# Designing a minibinder for a bacterial PilT domain-containing protein

Target, a bacterial PilT domain-containing protein: MYPAPLRDFLMELAAAGQFRAKWSDEIHDEWTRNVLKNRDDLTIEQLGRTKDLMNAAVPDSVVDGYSDLVPALALPDPDDRHVLAAAIVSASDAIVTFNLSDFPRKTVSQYDIEVLHPDDFIHHQFRLNNAGVIIAAQLLSSSFEKPA

Starting design, a 72-residue minibinder: QLSAKYKGKNIVIIVLDADDLFPGKSSKKGKLVVSVVKILEKIEEGEELSPEELAELFEEAFEAYEAALAAQ

Modelled complex:
Amino acid sequence: MYPAPLRDFLMELAAAGQFRAKWSDEIHDEWTRNVLKNRDDLTIEQLGRTKDLMNAAVPDSVVDGYSDLVPALALPDPDDRHVLAAAIVSASDAIVTFNLSDFPRKTVSQYDIEVLHPDDFIHHQFRLNNAGVIIAAQLLSSSFEKPA
Amino acid sequence: QLSAKYKGKNIVIIVLDADDLFPGKSSKKGKLVVSVVKILEKIEEGEELSPEELAELFEEAFEAYEAALAAQ
């Protein structure tokens, strides 16, 4: 099953202003390529529409102007440096990722940026505003409430 | 340590490296994400949950997560 529930939940939290989501065109390109590589049933047009919806739901989410910083950064995979550069230029507090090893805390913390697993991020969001979490989850319910 | 960033600061989420979107990659789904996704799936499948019932489900998941953290 395509994992729409977690994405939709996080997008509802961001749209409500509980956190400010940031990403770049390169971040969108990276996940788009990975999805296309692993899913024959999905198209670049479908993923392009998903990208457009994400950008529209969170005004000011798109980060640019970081490319000159990339050569000064060091990460285990040089191709991940654009993510850290975008986080620095946007003055981000955290990078949220399942792949913590891509962003070693020793390296990333020197820029005052935390690296968080989604468990830790969602836990923090609940403690920050548990009513907001419940409301966001309920909004997924209303998308299934259809008149006969 | 997680609480140090909660003082109304903006948080940047960077990545749609949803491990659910990339089968065969590192499947480091955490226990809390798994529990939260199960709750969200009930909602999307049409279960009628009151705000109070939903809050109880989330509290159970968070208490289990906090207990697991304390055991580490």
């Amino acid at each position: 099953m395509y994992p729409a529930p977690l994405r939709d939940f996080l997008m509802e939290l961001a749209a409500a202003g509980q956190f400010r989501a940031k990403w770049s065109d390169e971040i969108h390109d990276e996940w788009t390529r990975n999805v296309l590589k692993n899913r024959d049933d999905l198209t670049i047009e479908q993923l392009g529409r998903t990208k457009d919806l994400m950008n529209a739901a969170v005004p000011d989410s798109v980060v640019d102007g970081y490319s000159d910083l990339v050569p000064a950064l060091a990460l285990p995979d040089p191709d991940d440096r654009h993510v850290l550069a975008a986080a620095i230029v946007s003055a981000s507090d955290a990078i949220v990722t399942f792949n913590l090893s891509d962003f070693p805390r020793k390296t990333v913390s020197q820029y005052d940026i935390e690296v968080l697993h989604p468990d830790d991020f969602i836990h923090h969001q609940f403690r920050l505003n548990n009513a907001g979490v419940i409301i966001a989850a309920q909004l997924l319910s209303s998308s299934f409430e259809k008149p006969a | 340590q997680l609480s140090a960033k909660y003082k109304g600061k903006n948080i940047v989420i960077i990545v749609l490296d949803a491990d659910d979107l990339f089968p065969g990659k590192s499947s480091k789904k955490g226990k809390l994400v798994v529990s939260v996704v199960k709750i969200l799936e009930k909602i999307e499948e049409g279960e009628e949950l009151s705000p109070e019932e939903l809050a109880e489900l989330f509290e159970e998941a968070f208490e289990a997560y906090e207990a697991a953290l304390a055991a580490q």

The binder's second and third helices lie against a largely nonpolar surface that includes target Phe9, Phe126, Ile134, Ala137 and Leu140. The start of its second helix meets target Asp119, and its strand runs beside target Asp93. Nothing here has been assayed: all structures and effects on binding are computed predictions.

Each trial makes substitutions in the working design, the best binder so far, and is compared with it.

## Trial 1: A18E and A55Q

Once A18E and A55Q are made, the binder is predicted to grip the target about as tightly as the starting design does. Binder Ala18, in a loop, has no lasting contact, whereas glutamate reaches target Val35. In the third helix, Gln55 rests on target Ile134 just as alanine does. Both positions seem to have room for a longer polar side chain, but neither substitution is kept.

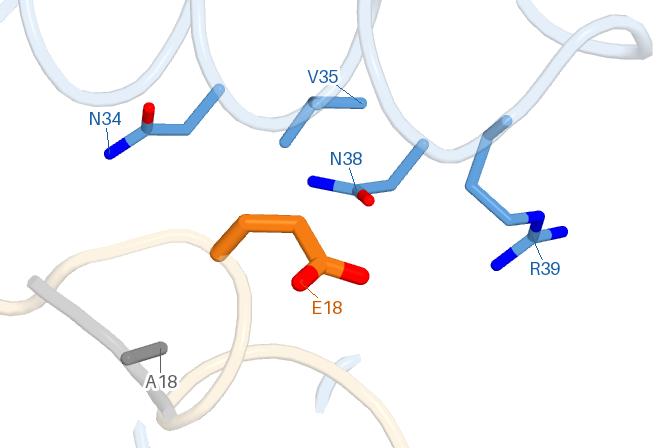
A18E near target Asn34, Val35, Asn38 and Arg39, with the old binder overlaid on the new pose; in close-ups the old side chain is gray, the new one orange and target residues blue. Dashes in these pictures mark polar contacts in a single prediction; the description keeps to bonds found in a majority of the models.

## Trial 2: L21P and A68E

The L21P/A68E variant may well bind as tightly as the working design, according to the prediction. Proline at binder loop position 21 gives up leucine's contact with target Tyr2 and only grazes target Ala4 and Arg39. Position 68 stays off the target with either residue. The Tyr2 contact appears dispensable here, and the starting design stays.

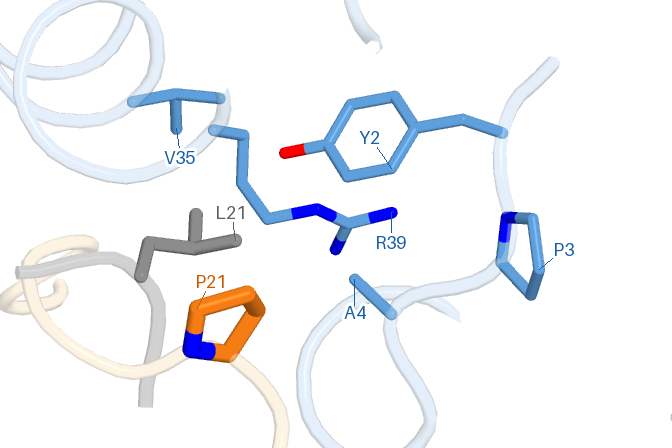
L21P with target Tyr2, Pro3, Ala4, Val35 and Arg39.

## Trial 3: L54W and E59S

If L54W and E59S are introduced, the predicted verdict for binding is impairment. Both lie in the binder's third helix. Tryptophan keeps leucine's contact with target Gln138 but exchanges target Ile134 for Ala137, while serine loses glutamate's salt bridge to target Arg127. A poorly fitting ring, the lost contact at 59, or both could be responsible. The pair is dropped.

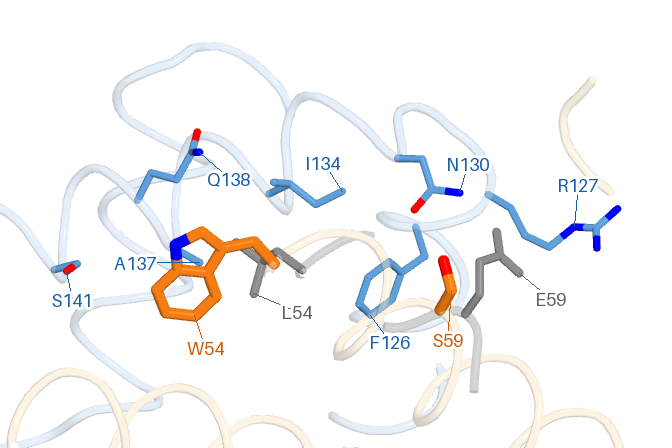
L54W and E59S with target Phe126, Arg127, Ile134, Ala137 and Gln138.

## Trial 4: V15L, L21F and V33F

The binder bearing V15L, L21F and V33F is predicted to engage the target less tightly than the working design does. In the binder's loop, Leu15 extends beyond target Val83 to Ile27, Thr97 and Phe103, and Phe21 adds target Ala4, Arg7 and Trp31. In the second helix, Phe33 keeps the backbone hydrogen bond to target Asp119 and gains target Leu6, but stops packing against Pro118 and Asp119. Broader contact need not mean a better fit, and all three are discarded.

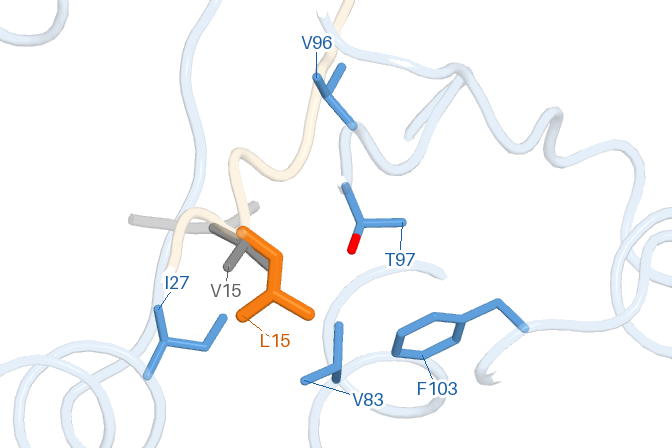
V15L with target Ile27, Val83, Val96, Thr97 and Phe103.

## Trial 5: K28N, V33P and L54A

With K28N, V33P and L54A made, the predicted grip is far looser, and no reliable pose emerges. In the working design, the backbones of binder Lys28 and Val33 hydrogen-bond to target His117 and Asp119, respectively, and Leu54 lies on target Ile134 and Gln138. Proline has no backbone NH to donate, and alanine lacks most of leucine's nonpolar surface. Either could explain the loss, though K28N cannot be cleared. None is retained.

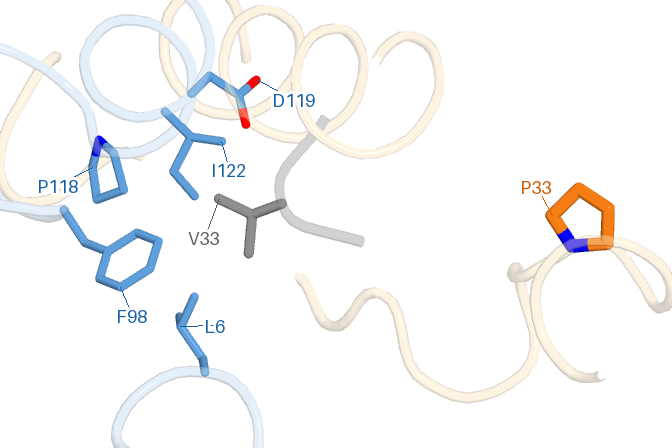
V33P overlaid on the earlier design's pose, with target Leu6, Phe98, Pro118, Asp119 and Ile122.

## Trial 6: I14N and K29R

The I14N/K29R variant is predicted to bind more tightly than the working design. Binder Ile14, just past the strand, only skims the target. Asn14 settles against target Val83 and forms a backbone hydrogen bond with target Val96, while binder Lys9 and Asn10 gain hydrogen bonds to target Arg20. Arg29, in a loop, lies against target Phe98, which lysine hardly reaches.

A better-seated strand and arginine's flat charged group beside an aromatic ring are both plausible contributors. This variant becomes the working design.

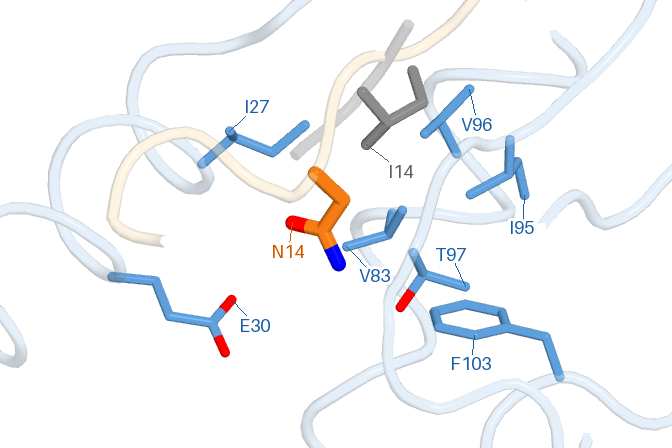
I14N with target Ile27, Glu30, Val83, Val96 and Phe103.

## Trial 7: L2F, D19N and K31E

Introducing L2F, D19N and K31E impairs predicted binding. Binder Asp19, in the loop, hydrogen-bonds to the backbone of target Leu6 and Arg7, near the start of a helix, where a negative charge is usually welcome. Neutral Asn19 leaves this site and only brushes target Asn38. Phe2 gains target His123, and Glu31 keeps its backbone bond to target Asp119. Losing the aspartate is the likeliest cause, although no trial isolates it. The set is dropped.

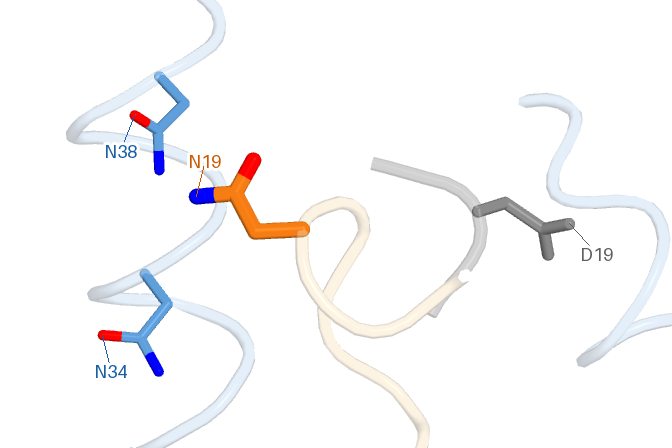
D19N near target Asn34 and Asn38, with the old binder overlaid on the new pose.

## Trial 8: N14D and G30N

The binder bearing N14D and G30N is expected to engage the target less tightly. Asp14 preserves the contacts with target Val83 and Val96 but brings a negative charge close to target Glu30. Binder Asn30 gains target Phe98 and a hydrogen bond to target His117, while binder Arg29 loses Phe98. Charge repulsion, or the loss of a flexible loop glycine, may outweigh the gains. Neither is kept.

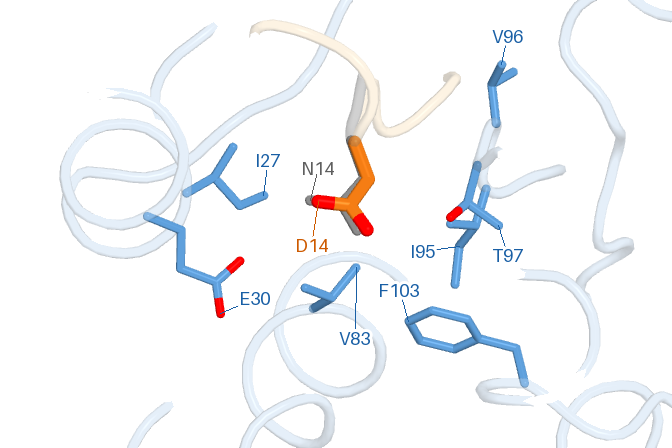
N14D with target Glu30, Val83 and Val96.

## Trial 9: I11Y, V15I and V33L

Once I11Y, V15I and V33L are made, the predicted grip matches that of the working design. On the binder's strand, Tyr11 keeps the backbone pairing with target Arg20 and Lys22 and adds target Val96 and Leu116. Ile15 adds target Leu10 and Pro118. Leu33 holds its backbone bond to target Asp119 and its contact with Pro118, and reaches Leu6 and Phe98. These sites seem to accept larger hydrophobic residues without rewarding them, so the working design stands.

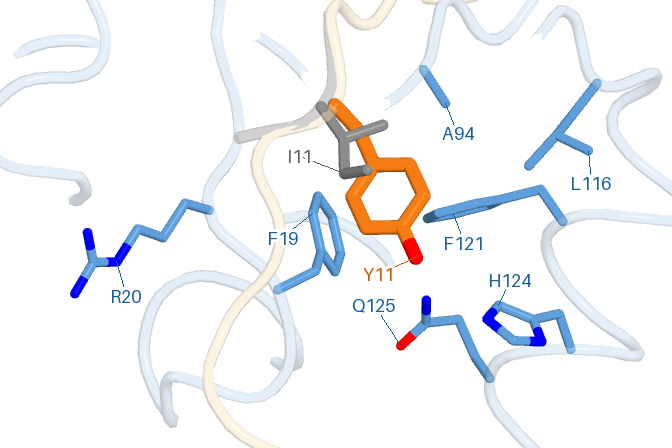
I11Y with target Phe19, Arg20, Ala94, Leu116 and Phe121.

## Trial 10: E59Y and E63D

The E59Y/E63D variant may well bind as tightly as the working design, by prediction. Tyr59 trades the salt bridge with target Arg127 for packing on target Phe126, Asn130 and Ile134 and a hydrogen bond to Asn130. Position 63, also in the third helix, goes from marginal contact to none. Tyrosine perhaps repays the lost bridge in a way that serine in trial 3 cannot. Neither substitution is adopted.

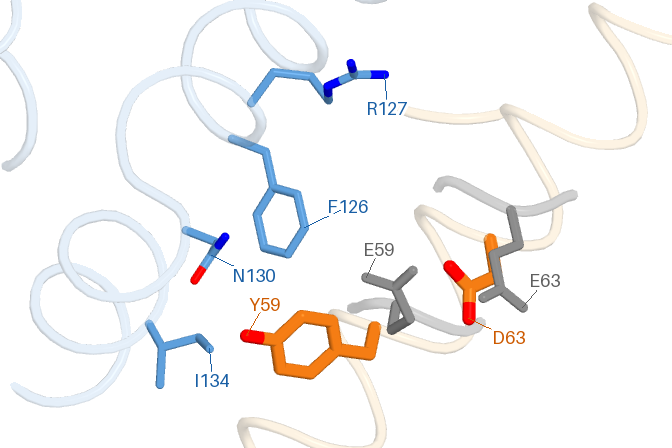
E59Y and E63D with target Phe126, Arg127, Asn130 and Ile134.

## Trial 11: G8L and L21H

If G8L and L21H are introduced, the predicted verdict is no change. Leu8 loses the backbone hydrogen bond that binder Gly8 makes with target Gln18, and His21 loses leucine's contact with target Asn34. These loop contacts appear to matter little, and the working design is unchanged.

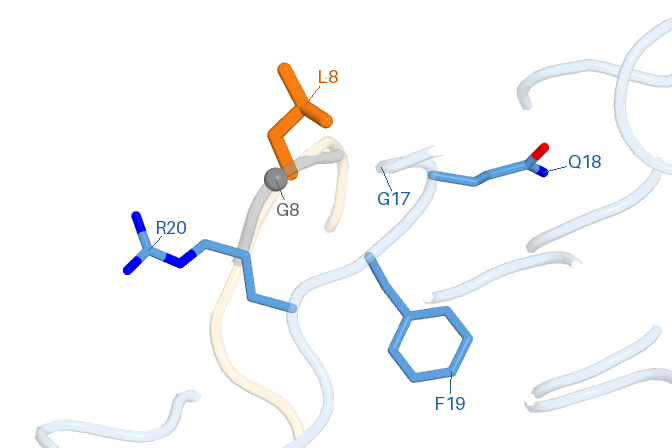
G8L with target Gly17, Gln18, Phe19 and Arg20.

## Trial 12: R29Q and L54Q

The binder bearing R29Q and L54Q is predicted to engage the target far less tightly, with no trustworthy pose. Glutamine replaces both the arginine lying on target Phe98 and the leucine lying on target Ile134 and Gln138. Binder Arg29 loses that contact in trial 9 without a net penalty, so suspicion falls more on a polar group entering the nonpolar site at 54. Both are discarded.

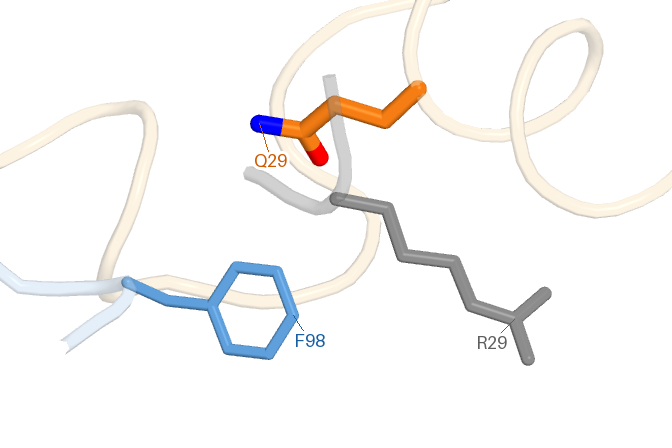
R29Q overlaid on the earlier design's pose, with target Phe98.

## Trial 13: E44L, F58Q and E63Q

With E44L, F58Q and E63Q made, the predicted grip is far looser and the binder cannot be placed with confidence. In the working design, Phe58 in the third helix covers target Phe126, Val133, Ile134 and Ala137, a greasy patch that glutamine would fill poorly. Binder Glu44 touches target Pro5 and Leu140, and Glu63 is peripheral. F58Q is the natural suspect, but its effect cannot be separated from the others. None is kept.

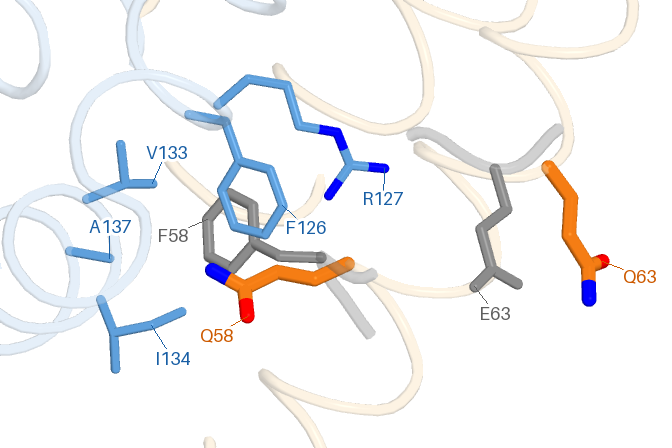
F58Q and E63Q overlaid on the earlier design's pose, with target Phe126, Arg127, Val133, Ile134 and Ala137.

## Trial 14: K7Y, E44M and F62V

The K7Y/E44M/F62V variant is predicted to bind more tightly than the working design. In the second helix, Met44 keeps target Pro5 and Leu140, adds Pro3, and removes a negative charge from beside target Asp8. Loop residue Tyr7 keeps target Leu128 and adds Gln18. In the third helix, Val62 retains target Phe126 but gives up Ile122 and His123, while binder Leu32 picks up Ile122.

Relief of repulsion and better packing may both help, though leucine also removes the charge at 44 and does not rescue trial 13. All three substitutions enter the working design.

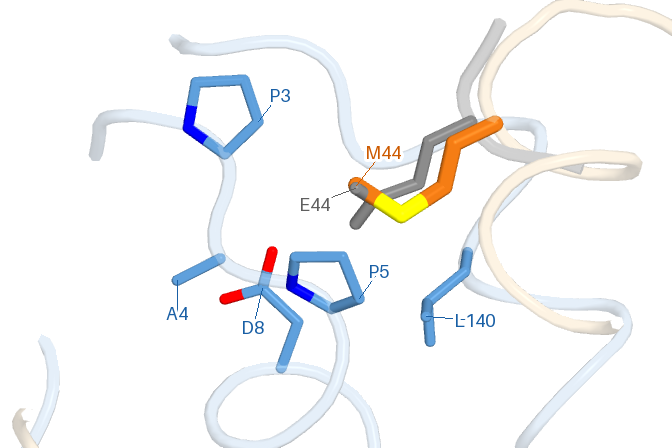
E44M with target Pro3, Ala4, Pro5, Asp8 and Leu140.

## Trial 15: A18E and V33T

If A18E and V33T are introduced, the predicted verdict is severe impairment. Binder Ala18 now rests on target Phe98, and glutamate loses that contact. Thr33 loses valine's packing on target Pro118 and Asp119, along with the backbone bond to Asp119. Binder Asp19 also leaves target Ala4 and Pro5. Threonine has nearly valine's shape, so its hydroxyl may be unwelcome at this nonpolar spot. The pair is dropped.

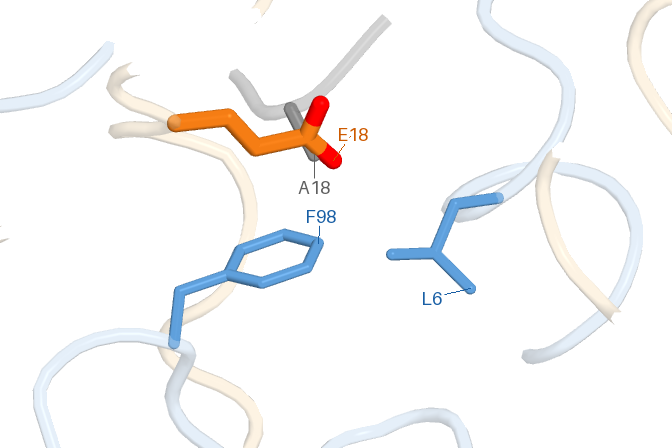
A18E with target Leu6 and Phe98.

## Trial 16: L21I, V33T and A55Q

The binder bearing L21I, V33T and A55Q is expected to engage the target far less tightly. Ile21 leaves target Asn34 and Asn38, Gln55 leaves target Ile134, and Thr33 again makes no lasting contact. Losses this widespread suggest a shifted binder. Earlier variants tolerate A55Q and other residues at 21, which points toward V33T, shared with trial 15. None is retained.

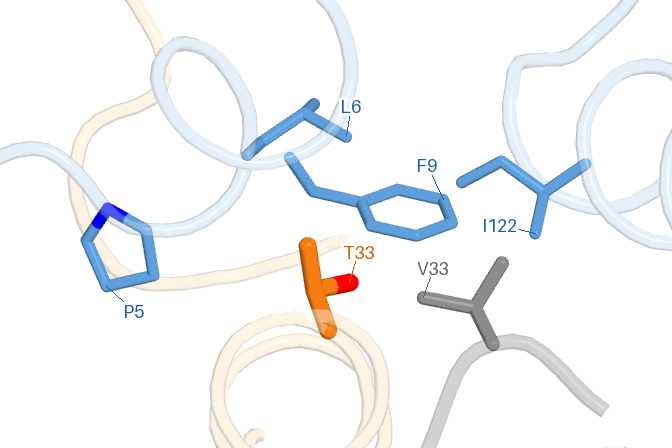
V33T with target Pro5, Leu6, Phe9 and Ile122, the old binder overlaid on the new pose.

## Trial 17: D20L and I43V

Once D20L and I43V are made, the predicted grip is far looser, and no dependable pose is found. In the working design, binder loop residue Asp20 hydrogen-bonds to target Tyr2 and forms a salt bridge with target Arg39. Leucine's side chain can do neither. I43V shortens a second-helix residue that lies on target Ala137 and Ser141, chemically the milder change. Both are discarded.

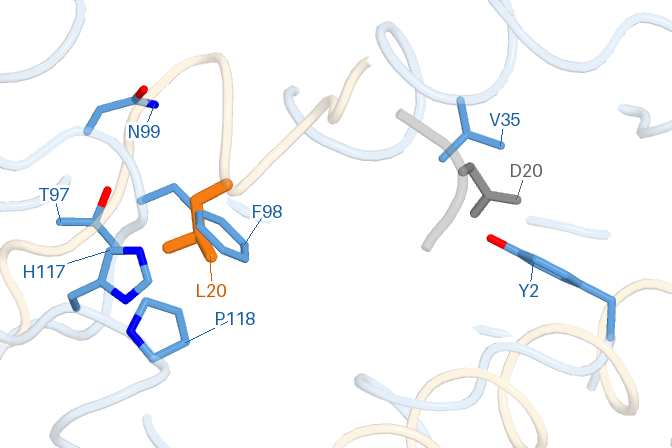
D20L overlaid on the earlier design's pose, with target Tyr2, Val35, Phe98 and His117.

## Trial 18: I13L and A18E

The I13L/A18E variant is predicted to bind about as tightly as the working design. On the strand, Leu13 keeps the backbone bond to target Lys22 and the packing on Phe19 and Val96, adding Leu10, Ala21 and Trp23. Glu18 again loses target Phe98, now at no net cost, which strengthens the case against V33T in trial 15. The working design stays.

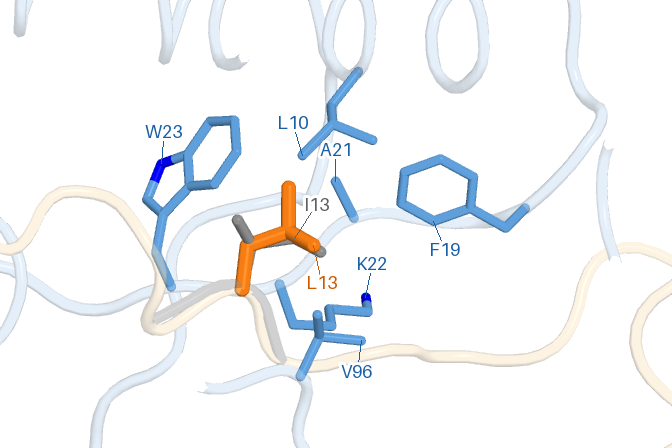
I13L with target Leu10, Phe19, Ala21, Lys22, Trp23 and Val96.

## Trial 19: I13L and I43V

If I13L and I43V are introduced, the predicted verdict is no change. Leu13 again reaches target Ala21 and Trp23, while Val43 keeps target Ser141 and loses Ala137. Since I43V is tolerated here, D20L probably accounts for most of the loss in trial 17. Neither substitution is adopted.

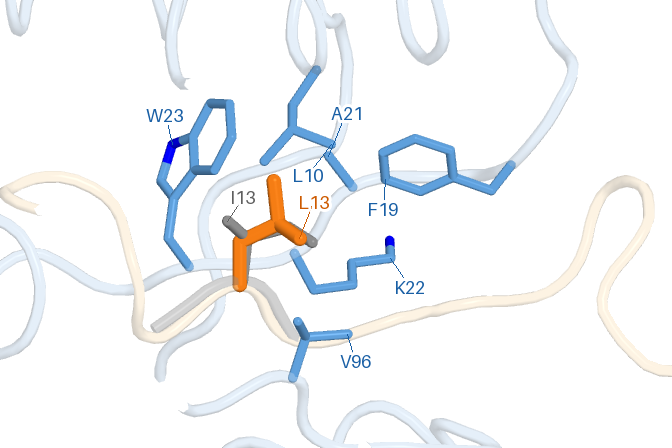
I13L with target Phe19, Ala21, Lys22, Trp23 and Val96.

## The final design

The best design comes from trial 14 and carries K7Y, I14N, K29R, E44M and F62V. It is predicted to bind far better than the starting design, with a confidently modelled interface.

Final sequence: QLSAKYYGKNIVINVLDADDLFPGKSSKRGKLVVSVVKILEKIMEGEELSPEELAELFEEAVEAYEAALAAQ

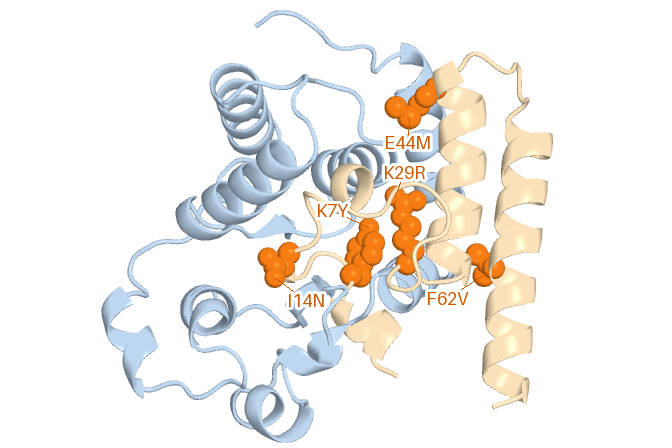
The final complex, with the target pale blue, the binder pale orange and the side chains that differ from the start as orange spheres.

## What this target wants

Because substitutions come in groups, these preferences are inferences. The predictions favor a binder strand, around positions 9 to 14, that pairs its backbone with target Arg20 and Lys22 on one side and Asp93, Ala94 and Val96 on the other. Hydrophobic side chains suit 11, 13 and 15, and neutral asparagine suits 14. In the following loop, they favor aspartate at 19 for the backbone of target Leu6 and Arg7, and at 20 for target Tyr2 and Arg39.

In the helices, they favor valine or leucine at binder position 33, with its backbone free to bond to target Asp119. Leu54 and Phe58 suit the nonpolar surface around target Ile134, and Met44 suits target Pro5 and Leu140. Tyr7, Arg29 and Val62 belong to improved variants, though their separate contributions are unknown. Position 59 accepts glutamate or tyrosine.

The predictions disfavor polar residues at binder positions 33, 54 and 58, proline at 33, alanine at 54, and large rings at 33 or 54. They also argue against removing either loop aspartate or placing negative charge near target Glu30 or Asp8. Extra contact alone often brings no predicted gain.